# Substitutions in a minibinder against insulin receptor substrate 1

Target, insulin receptor substrate 1: KEVWQVILKPKGLGQTKNLIGIYRLCLTSKTISFVKLNSEAAAVVLQLMNIRRCGHSENFFFIEVGRSAVTGPGEFWMQVDDSVVAQNMHETILEAMRAMSDAFR

Starting minibinder: QEKKKTRYDIRLADNFYYVFWIDLSPEDVEKLIRLIRELKKLVRENGGKLSEEVREKVHERMTEFLDEIEEELEEEEEEEQ

A model of the two together, with the target as the first chain:
């Protein structure tokens, strides 16, 4: 439930950082990592607190990170199998962000 | 943390969701509501299905709105400090 296979699109940070193709999106309580299919090391690790915007449309999911992200500001667009997967992924990530915010109370 | 931004969850269509965090004045909230209404109408006029062209246009309009507001807020903070 905390790992999804995604196709990072040549748009936004995917294009400028050459992060394109099949990746595993790995969610923890504090981070999202993109791990290329044939690699064990994360190509990039993003802090959930650096996400400024996110959303899904059909079978696409996007996140936008701010200036504090390791990549600098920009967005990642990714394609998943269908809209149900996109919605489940989005909701799971939002819940992780909410849980992190609640822990700081 | 002295500054907390308000979370907005926006549903534009059955399969079209945005979530963002931003501080909006009451006037800007009204502008956002009007934009959302316009974007929902655009999606409905295209049969409720999201072509790549419609999705890109909706995303562009939303991003432009949010970026303009965030840019103004950043300018105000720099001037005050």

All structures and binding outcomes described here were computed by a model, and none was measured.

## Step 1: phenylalanine 16 to tryptophan and tyrosine 17 to serine

In silico, this pair raised affinity greatly and became the current lead. On the binder's second strand, Trp16 lay against target Ser57 as phenylalanine had. Ser17 kept the backbone hydrogen bond to target His56 but gave up tyrosine's contact with His90, which now met binder Val19. Binder Asn15 also gained a backbone hydrogen bond to His56, and binder Arg55 a salt bridge to target Glu58. The strand may have seated better, though neither substitution can be credited alone.

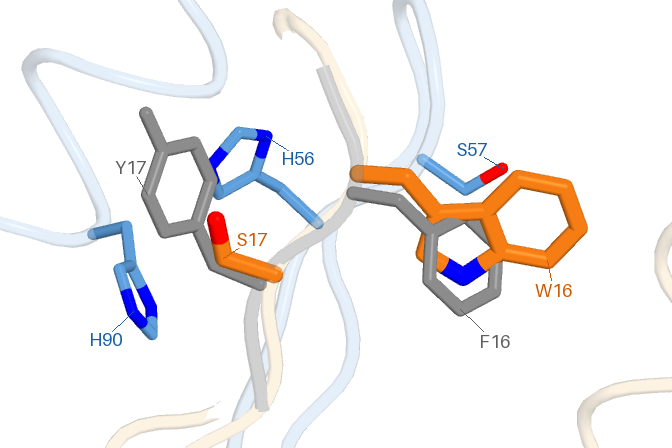
Phenylalanine 16 to tryptophan and tyrosine 17 to serine, with old side chains in gray, new ones in orange, and target His56, Ser57 and His90 in blue. Dashes in these pictures mark polar contacts in a single prediction; the discussion ignores those that don't recur across predictions.

## Step 2: leucine 50 to glutamate

The predicted binding call for this loop substitution was essentially no change, so the current lead stood. Glutamate gained a hydrogen bond to target Ser57 but put its negative charge beside target Glu58, which lost its bonds to the backbone at binder position 50 and to binder Arg55. These effects may have cancelled.

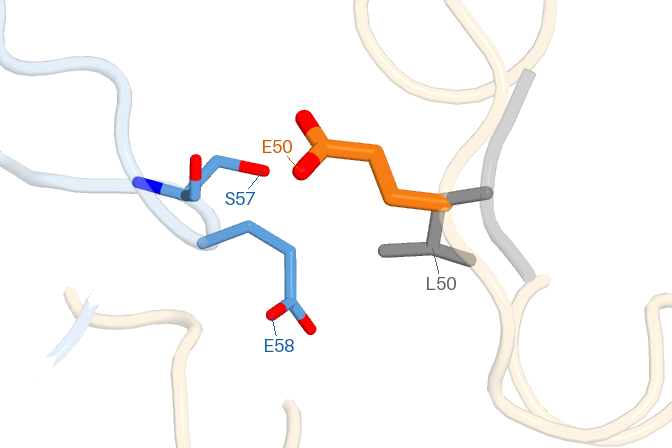
Leucine 50 to glutamate, with target Ser57 and Glu58.

## Step 3: leucine 50 to isoleucine

With isoleucine here, modelled binding improved, and the design became the current lead. Like leucine, Ile50 rested against target Glu58 and made a backbone hydrogen bond to it, while binder Glu56 lost its salt bridge to target Lys11. Branching near the backbone might steady the loop, but the contacts did not explain the gain.

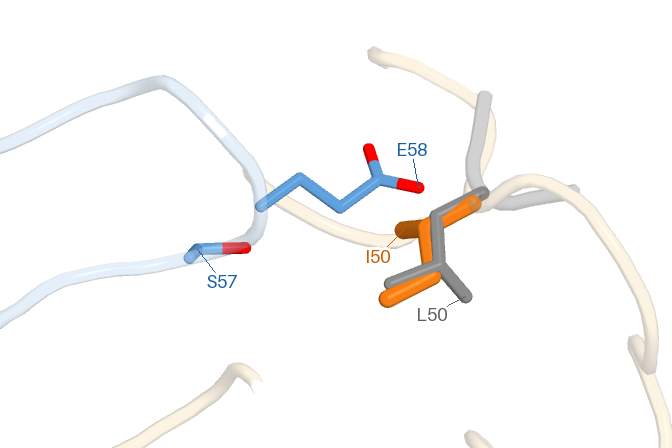
Leucine 50 to isoleucine, with target Ser57 and Glu58.

## Step 4: isoleucine 50 to leucine and leucine 66 to methionine

In silico, these substitutions lowered affinity sharply and were dropped. The model could not place the binder reliably, leaving no new contacts to read. Since Leu50 had been tolerated earlier, suspicion fell on position 66 in the binder's second helix, where leucine had leaned on target Arg53 and the more flexible methionine may have fitted poorly.

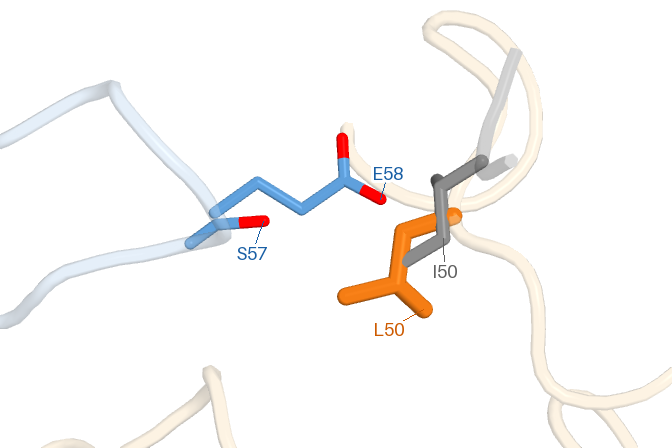
Isoleucine 50 to leucine, with target Ser57 and Glu58.

## Step 5: valine 19 to tryptophan and glutamate 70 to tyrosine

The computed call for this pair was a large loss, and neither was kept. Trp19 retained the backbone hydrogen bond to target Cys54 and spread beyond Leu94 onto Cys54 and Met97, but binder Trp21 lost touch with target Arg52. Tyr70 traded salt bridges to target Arg52 and Arg53 for packing against Arg52. Crowding, lost charge pairing or both could have been responsible.

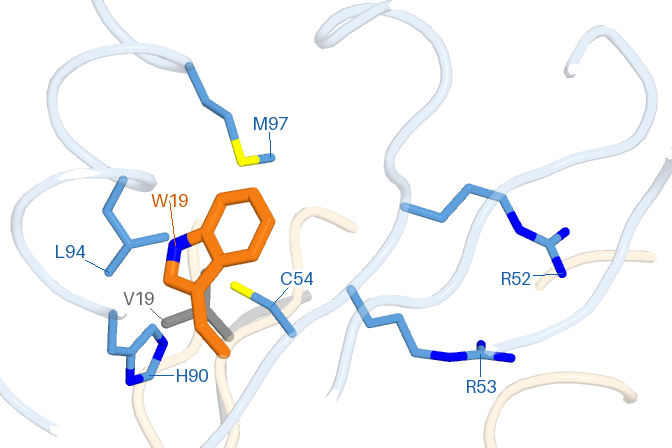
Valine 19 to tryptophan, with target Arg52, Arg53, Cys54, His90, Leu94 and Met97.

## Step 6: asparagine 15 to valine

With valine in this loop, predicted binding weakened, and the current lead was retained. Asn15 had nestled against target Glu58 and paired with its backbone, whereas valine only grazed residues 56 to 58 of the target. Binder Ile50 also lost its hydrogen bond to Glu58. Asparagine readily adopts turn conformations that valine resists, which may explain the loosening.

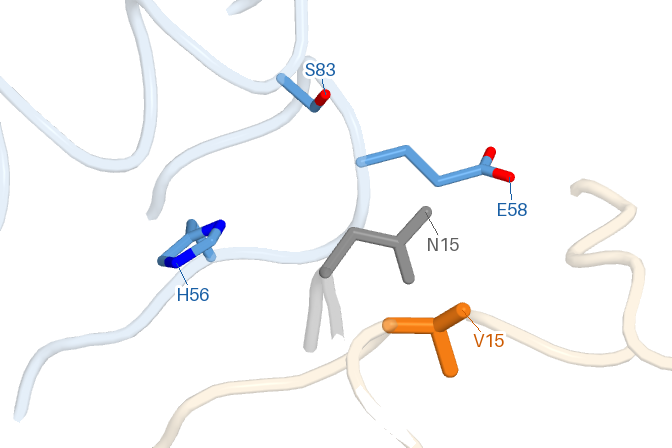
Asparagine 15 to valine, with target His56, Glu58 and Ser83.

## Step 7: phenylalanine 20 to histidine

In silico, histidine 20 lowered affinity severely and was discarded. Phe20, on the binder's second strand, had lain against target Arg53; with histidine, no dependable complex emerged. A smaller, more polar ring probably made a poorer partner for arginine, or supported the binder's fold less well.

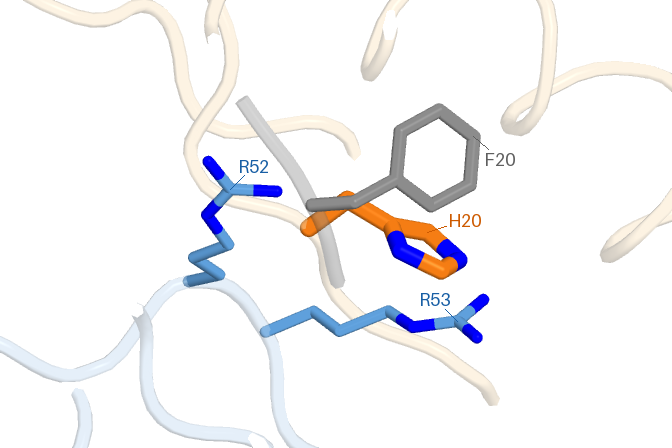
Phenylalanine 20 to histidine, with target Arg52 and Arg53.

## Step 8: valine 19 to threonine

The predicted call for threonine 19 was a gain, making this the current lead. Threonine, nearly valine's shape, preserved the backbone pairing with target Cys54 and the contact with Leu94, and added a hydrogen bond to target His90. Its hydroxyl apparently satisfied a polar neighbour without adding bulk. Elsewhere, binder Glu52 gained a salt bridge to target Lys11.

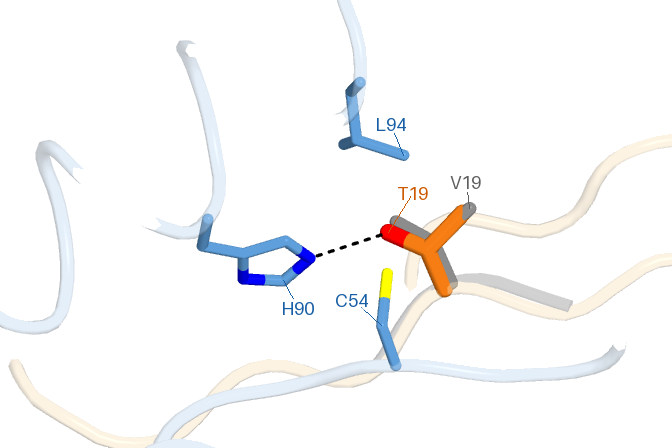
Valine 19 to threonine, with target Cys54, His90 and Leu94.

## Step 9: glutamate 56 to aspartate and threonine 63 to arginine

With both substitutions in the second helix, modelled binding stayed about level, and neither was adopted. Asp56 formed a salt bridge to target Lys11, which glutamate had only brushed. Arg63, like threonine, remained at the fringe of target Arg53 and Glu75.

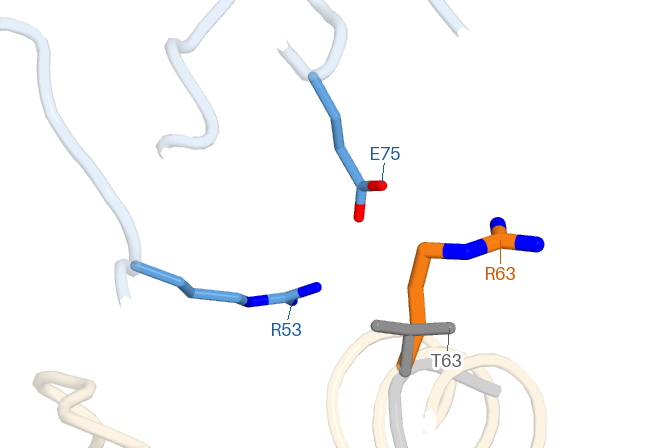
Threonine 63 to arginine, with target Arg53 and Glu75.

## Step 10: threonine 63 to arginine

In silico, arginine 63 alone left affinity much the same, and the current lead stood. Although it might have paired with target Glu75, it again scarcely reached that residue or Arg53, suggesting that this position contributed little.

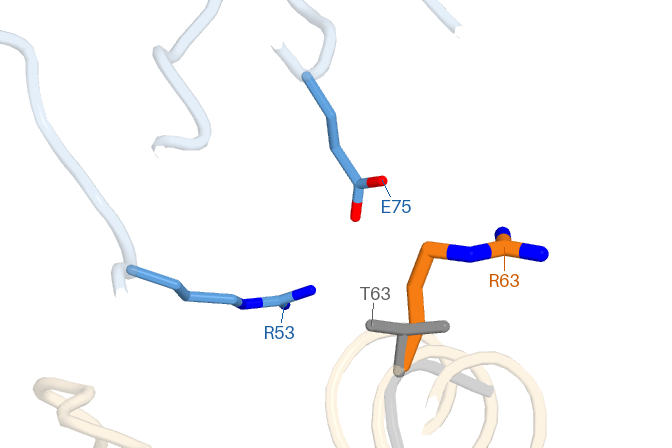
Threonine 63 to arginine, with target Arg53 and Glu75.

## Step 11: glutamate 2 to proline and threonine 63 to arginine

The computed call for this combination was no real change, and it was not carried forward. Position 2, in the binder's N-terminal loop, made no lasting target contact as either residue, and Arg63 stayed peripheral.

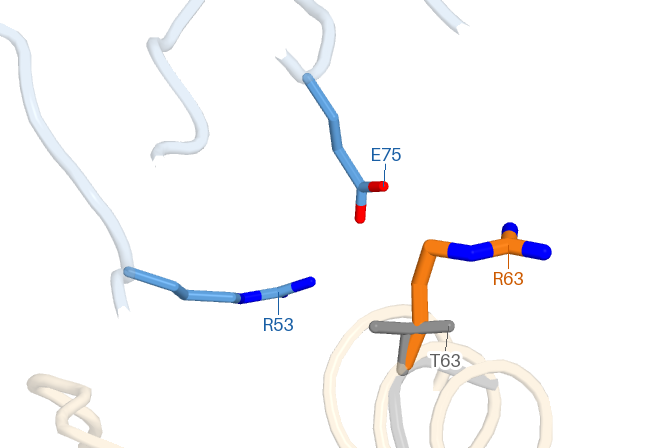
Threonine 63 to arginine, with target Arg53 and Glu75.

## Step 12: arginine 7 to leucine and asparagine 15 to glycine

With this pair, predicted binding weakened, and both were set aside. On the first strand, Leu7 settled against target Leu94, Met97 and Arg98, where arginine had only skimmed Leu94. However, binder Trp21 came away from target Arg52 and Leu94. Gly15 kept the backbone bond to target Glu58 but had no side chain to lay against it. Either disturbance could have outweighed the added hydrophobic contact.

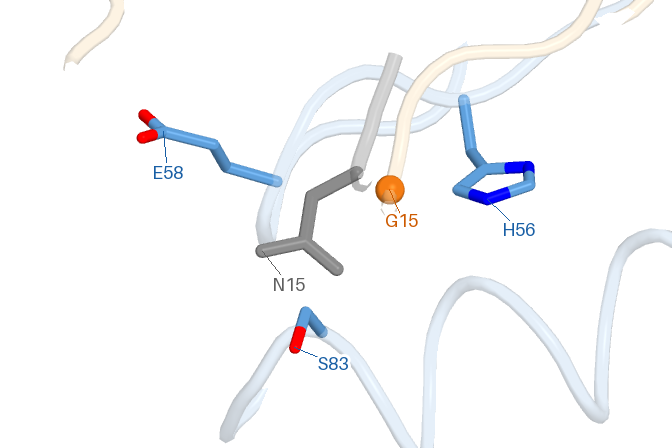
Asparagine 15 to glycine, with target His56, Glu58 and Ser83.

## Step 13: glutamate 70 to valine

In silico, valine 70 hardly altered affinity, so glutamate stayed. The salt bridges from the binder's helix to target Arg52 and Arg53 disappeared, leaving only glancing contact. They were apparently dispensable, perhaps because water competes well for such charges, and their loss alone seemed unlikely to explain step 5.

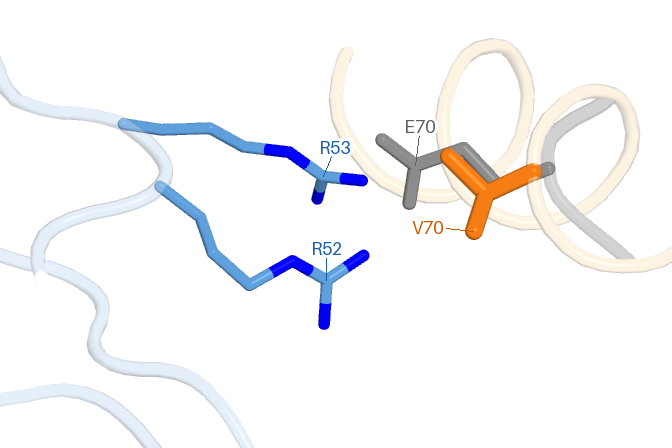
Glutamate 70 to valine, with target Arg52 and Arg53.

## Step 14: glutamate 56 to aspartate

The predicted call for aspartate 56 alone was no appreciable change, and the current lead remained. The salt bridge to target Lys11 formed again. That lysine already had binder Glu52 as a partner in the current lead, so another may have added little.

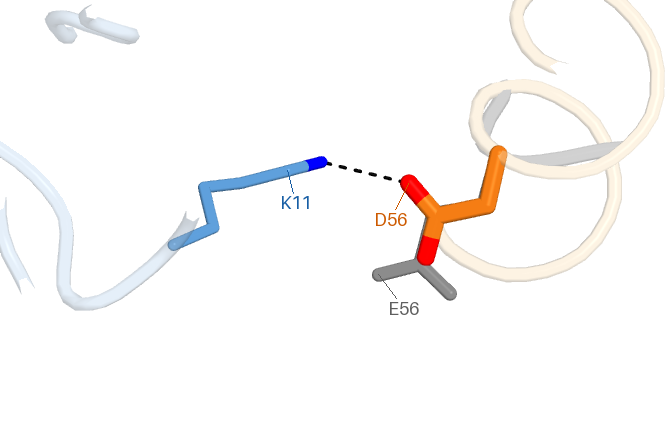
Glutamate 56 to aspartate, with target Lys11.

## Step 15: tryptophan 16 to tyrosine and arginine 55 to histidine

With these substitutions, modelled binding weakened, and they were dropped. Tyr16 still lay against target Ser57. In the second helix, His55 kept arginine's hydrogen bond to Ser57 and contact with target Trp77, but lost the packing against Ser57 and Phe60 and the salt bridge to Glu58. The link between binder Glu52 and target Lys11 also went. Histidine's shorter reach and largely neutral ring offered a plausible cause, though it was not tested alone.

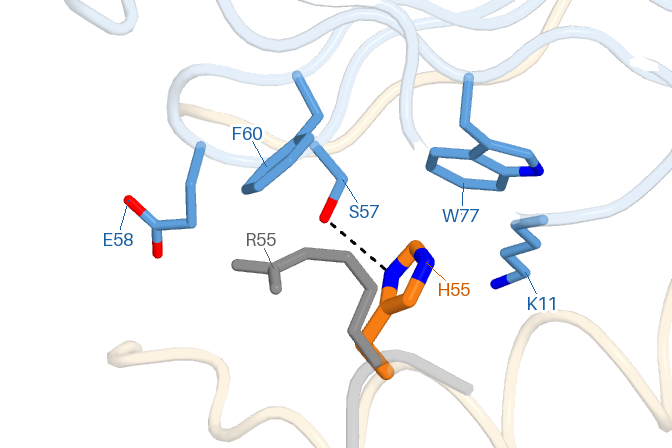
Arginine 55 to histidine, with target Lys11, Ser57, Glu58, Phe60 and Trp77.

## Step 16: lysine 57 to arginine

In silico, arginine 57 left affinity about where it was, and lysine was retained. Neither side chain at this helical position engaged the target steadily, and the charge was conserved.

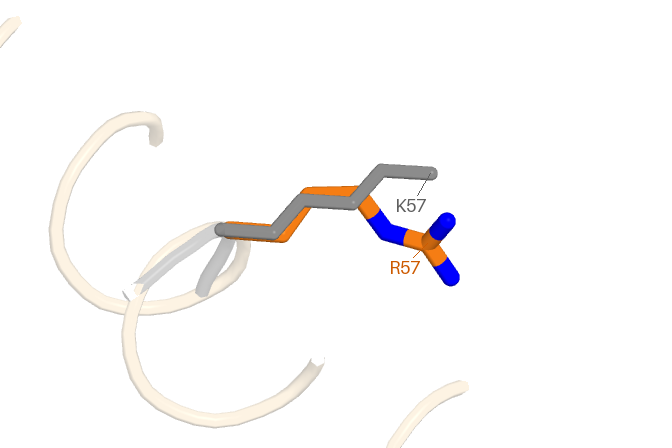
Lysine 57 to arginine, with no target residue near enough to draw.

## Step 17: tryptophan 21 to proline

The computed call for proline 21 was a large loss, and it was rejected. Trp21 had covered target Arg52, Leu94 and Met97, whereas proline merely brushed Arg52. Besides uncovering that patch, proline removed a backbone hydrogen bond donor and may have distorted the binder's strand.

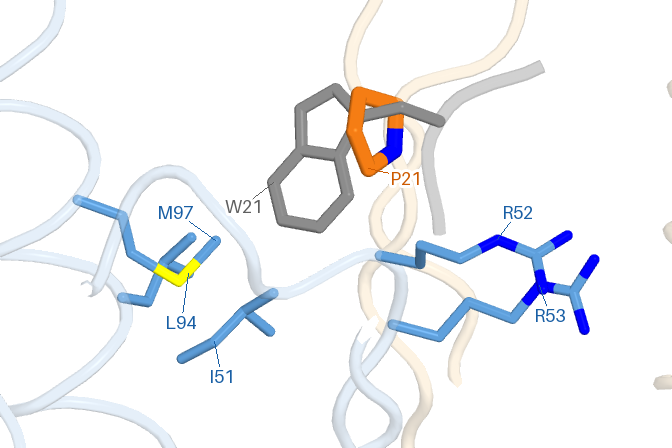
Tryptophan 21 to proline, with target Ile51, Arg52, Arg53, Leu94 and Met97.

## Step 18: threonine 19 to phenylalanine

With phenylalanine here, predicted binding weakened greatly, so threonine stayed. Phe19 kept the backbone pairing and lay against target Cys54, Leu94 and Met97, but gave up the hydrogen bond to His90. Binder Trp21 lost its hold on target Arg52, Leu94 and Met97. Together with step 5, this suggested that a large ring at position 19 competed with Trp21 for space.

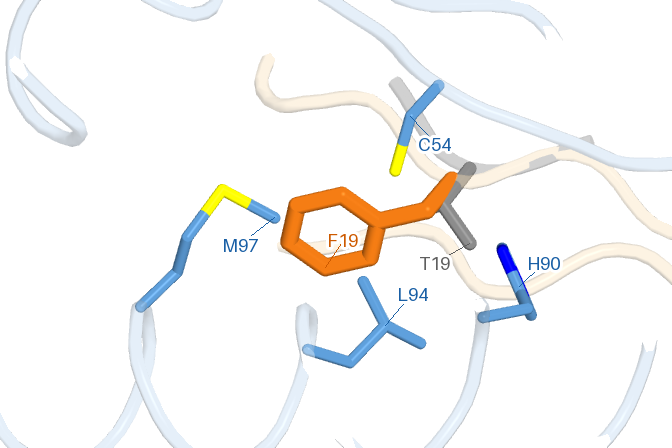
Threonine 19 to phenylalanine, with target Cys54, His90, Leu94 and Met97.

## The final design

The best design came from step 8 and carried phenylalanine 16 to tryptophan, tyrosine 17 to serine, valine 19 to threonine and leucine 50 to isoleucine. It was predicted to bind far better than the start, with a confidently modelled interface.

Final sequence: QEKKKTRYDIRLADNWSYTFWIDLSPEDVEKLIRLIRELKKLVRENGGKISEEVREKVHERMTEFLDEIEEELEEEEEEEQ

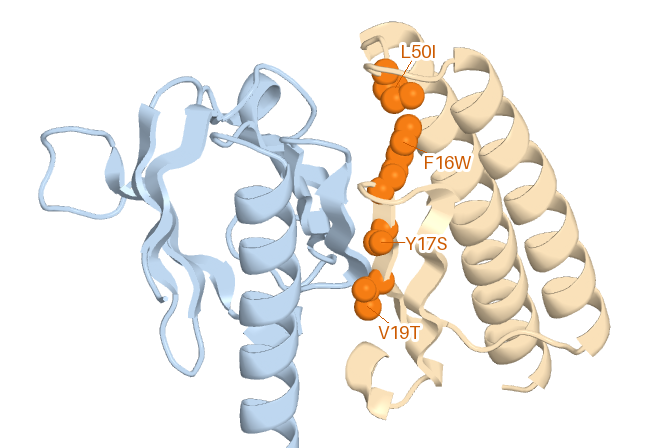
The final complex, with the target in pale blue, the binder in pale orange and side chains that differ from the start as orange spheres.

## What this target wants from a binder

The predictions favored a binder strand whose backbone paired with target Cys54, His56 and Glu58 through positions 19, 17 and 15. Along it, they favored asparagine at 15, tryptophan at 16 together with serine at 17, a small hydroxyl-bearing residue at 19 facing target His90, phenylalanine at 20 against target Arg53, and tryptophan at 21 over target Leu94 and Met97.

Beside the strand, they favored binder Ile50 at target Glu58, a long, positive Arg55 spanning target Glu58, Phe60 and Trp77, and probably Leu66 at target Arg53. Binder His59 met target Phe62, Glu75 and Trp77, and binder Tyr18 met Phe62, but neither was varied.

Adding or removing salt bridges at binder positions 56 and 70 made little predicted difference. The modelled results argued against valine at 15, large rings at 19, histidine at 20, proline at 21, and added packing that came at the expense of Trp21.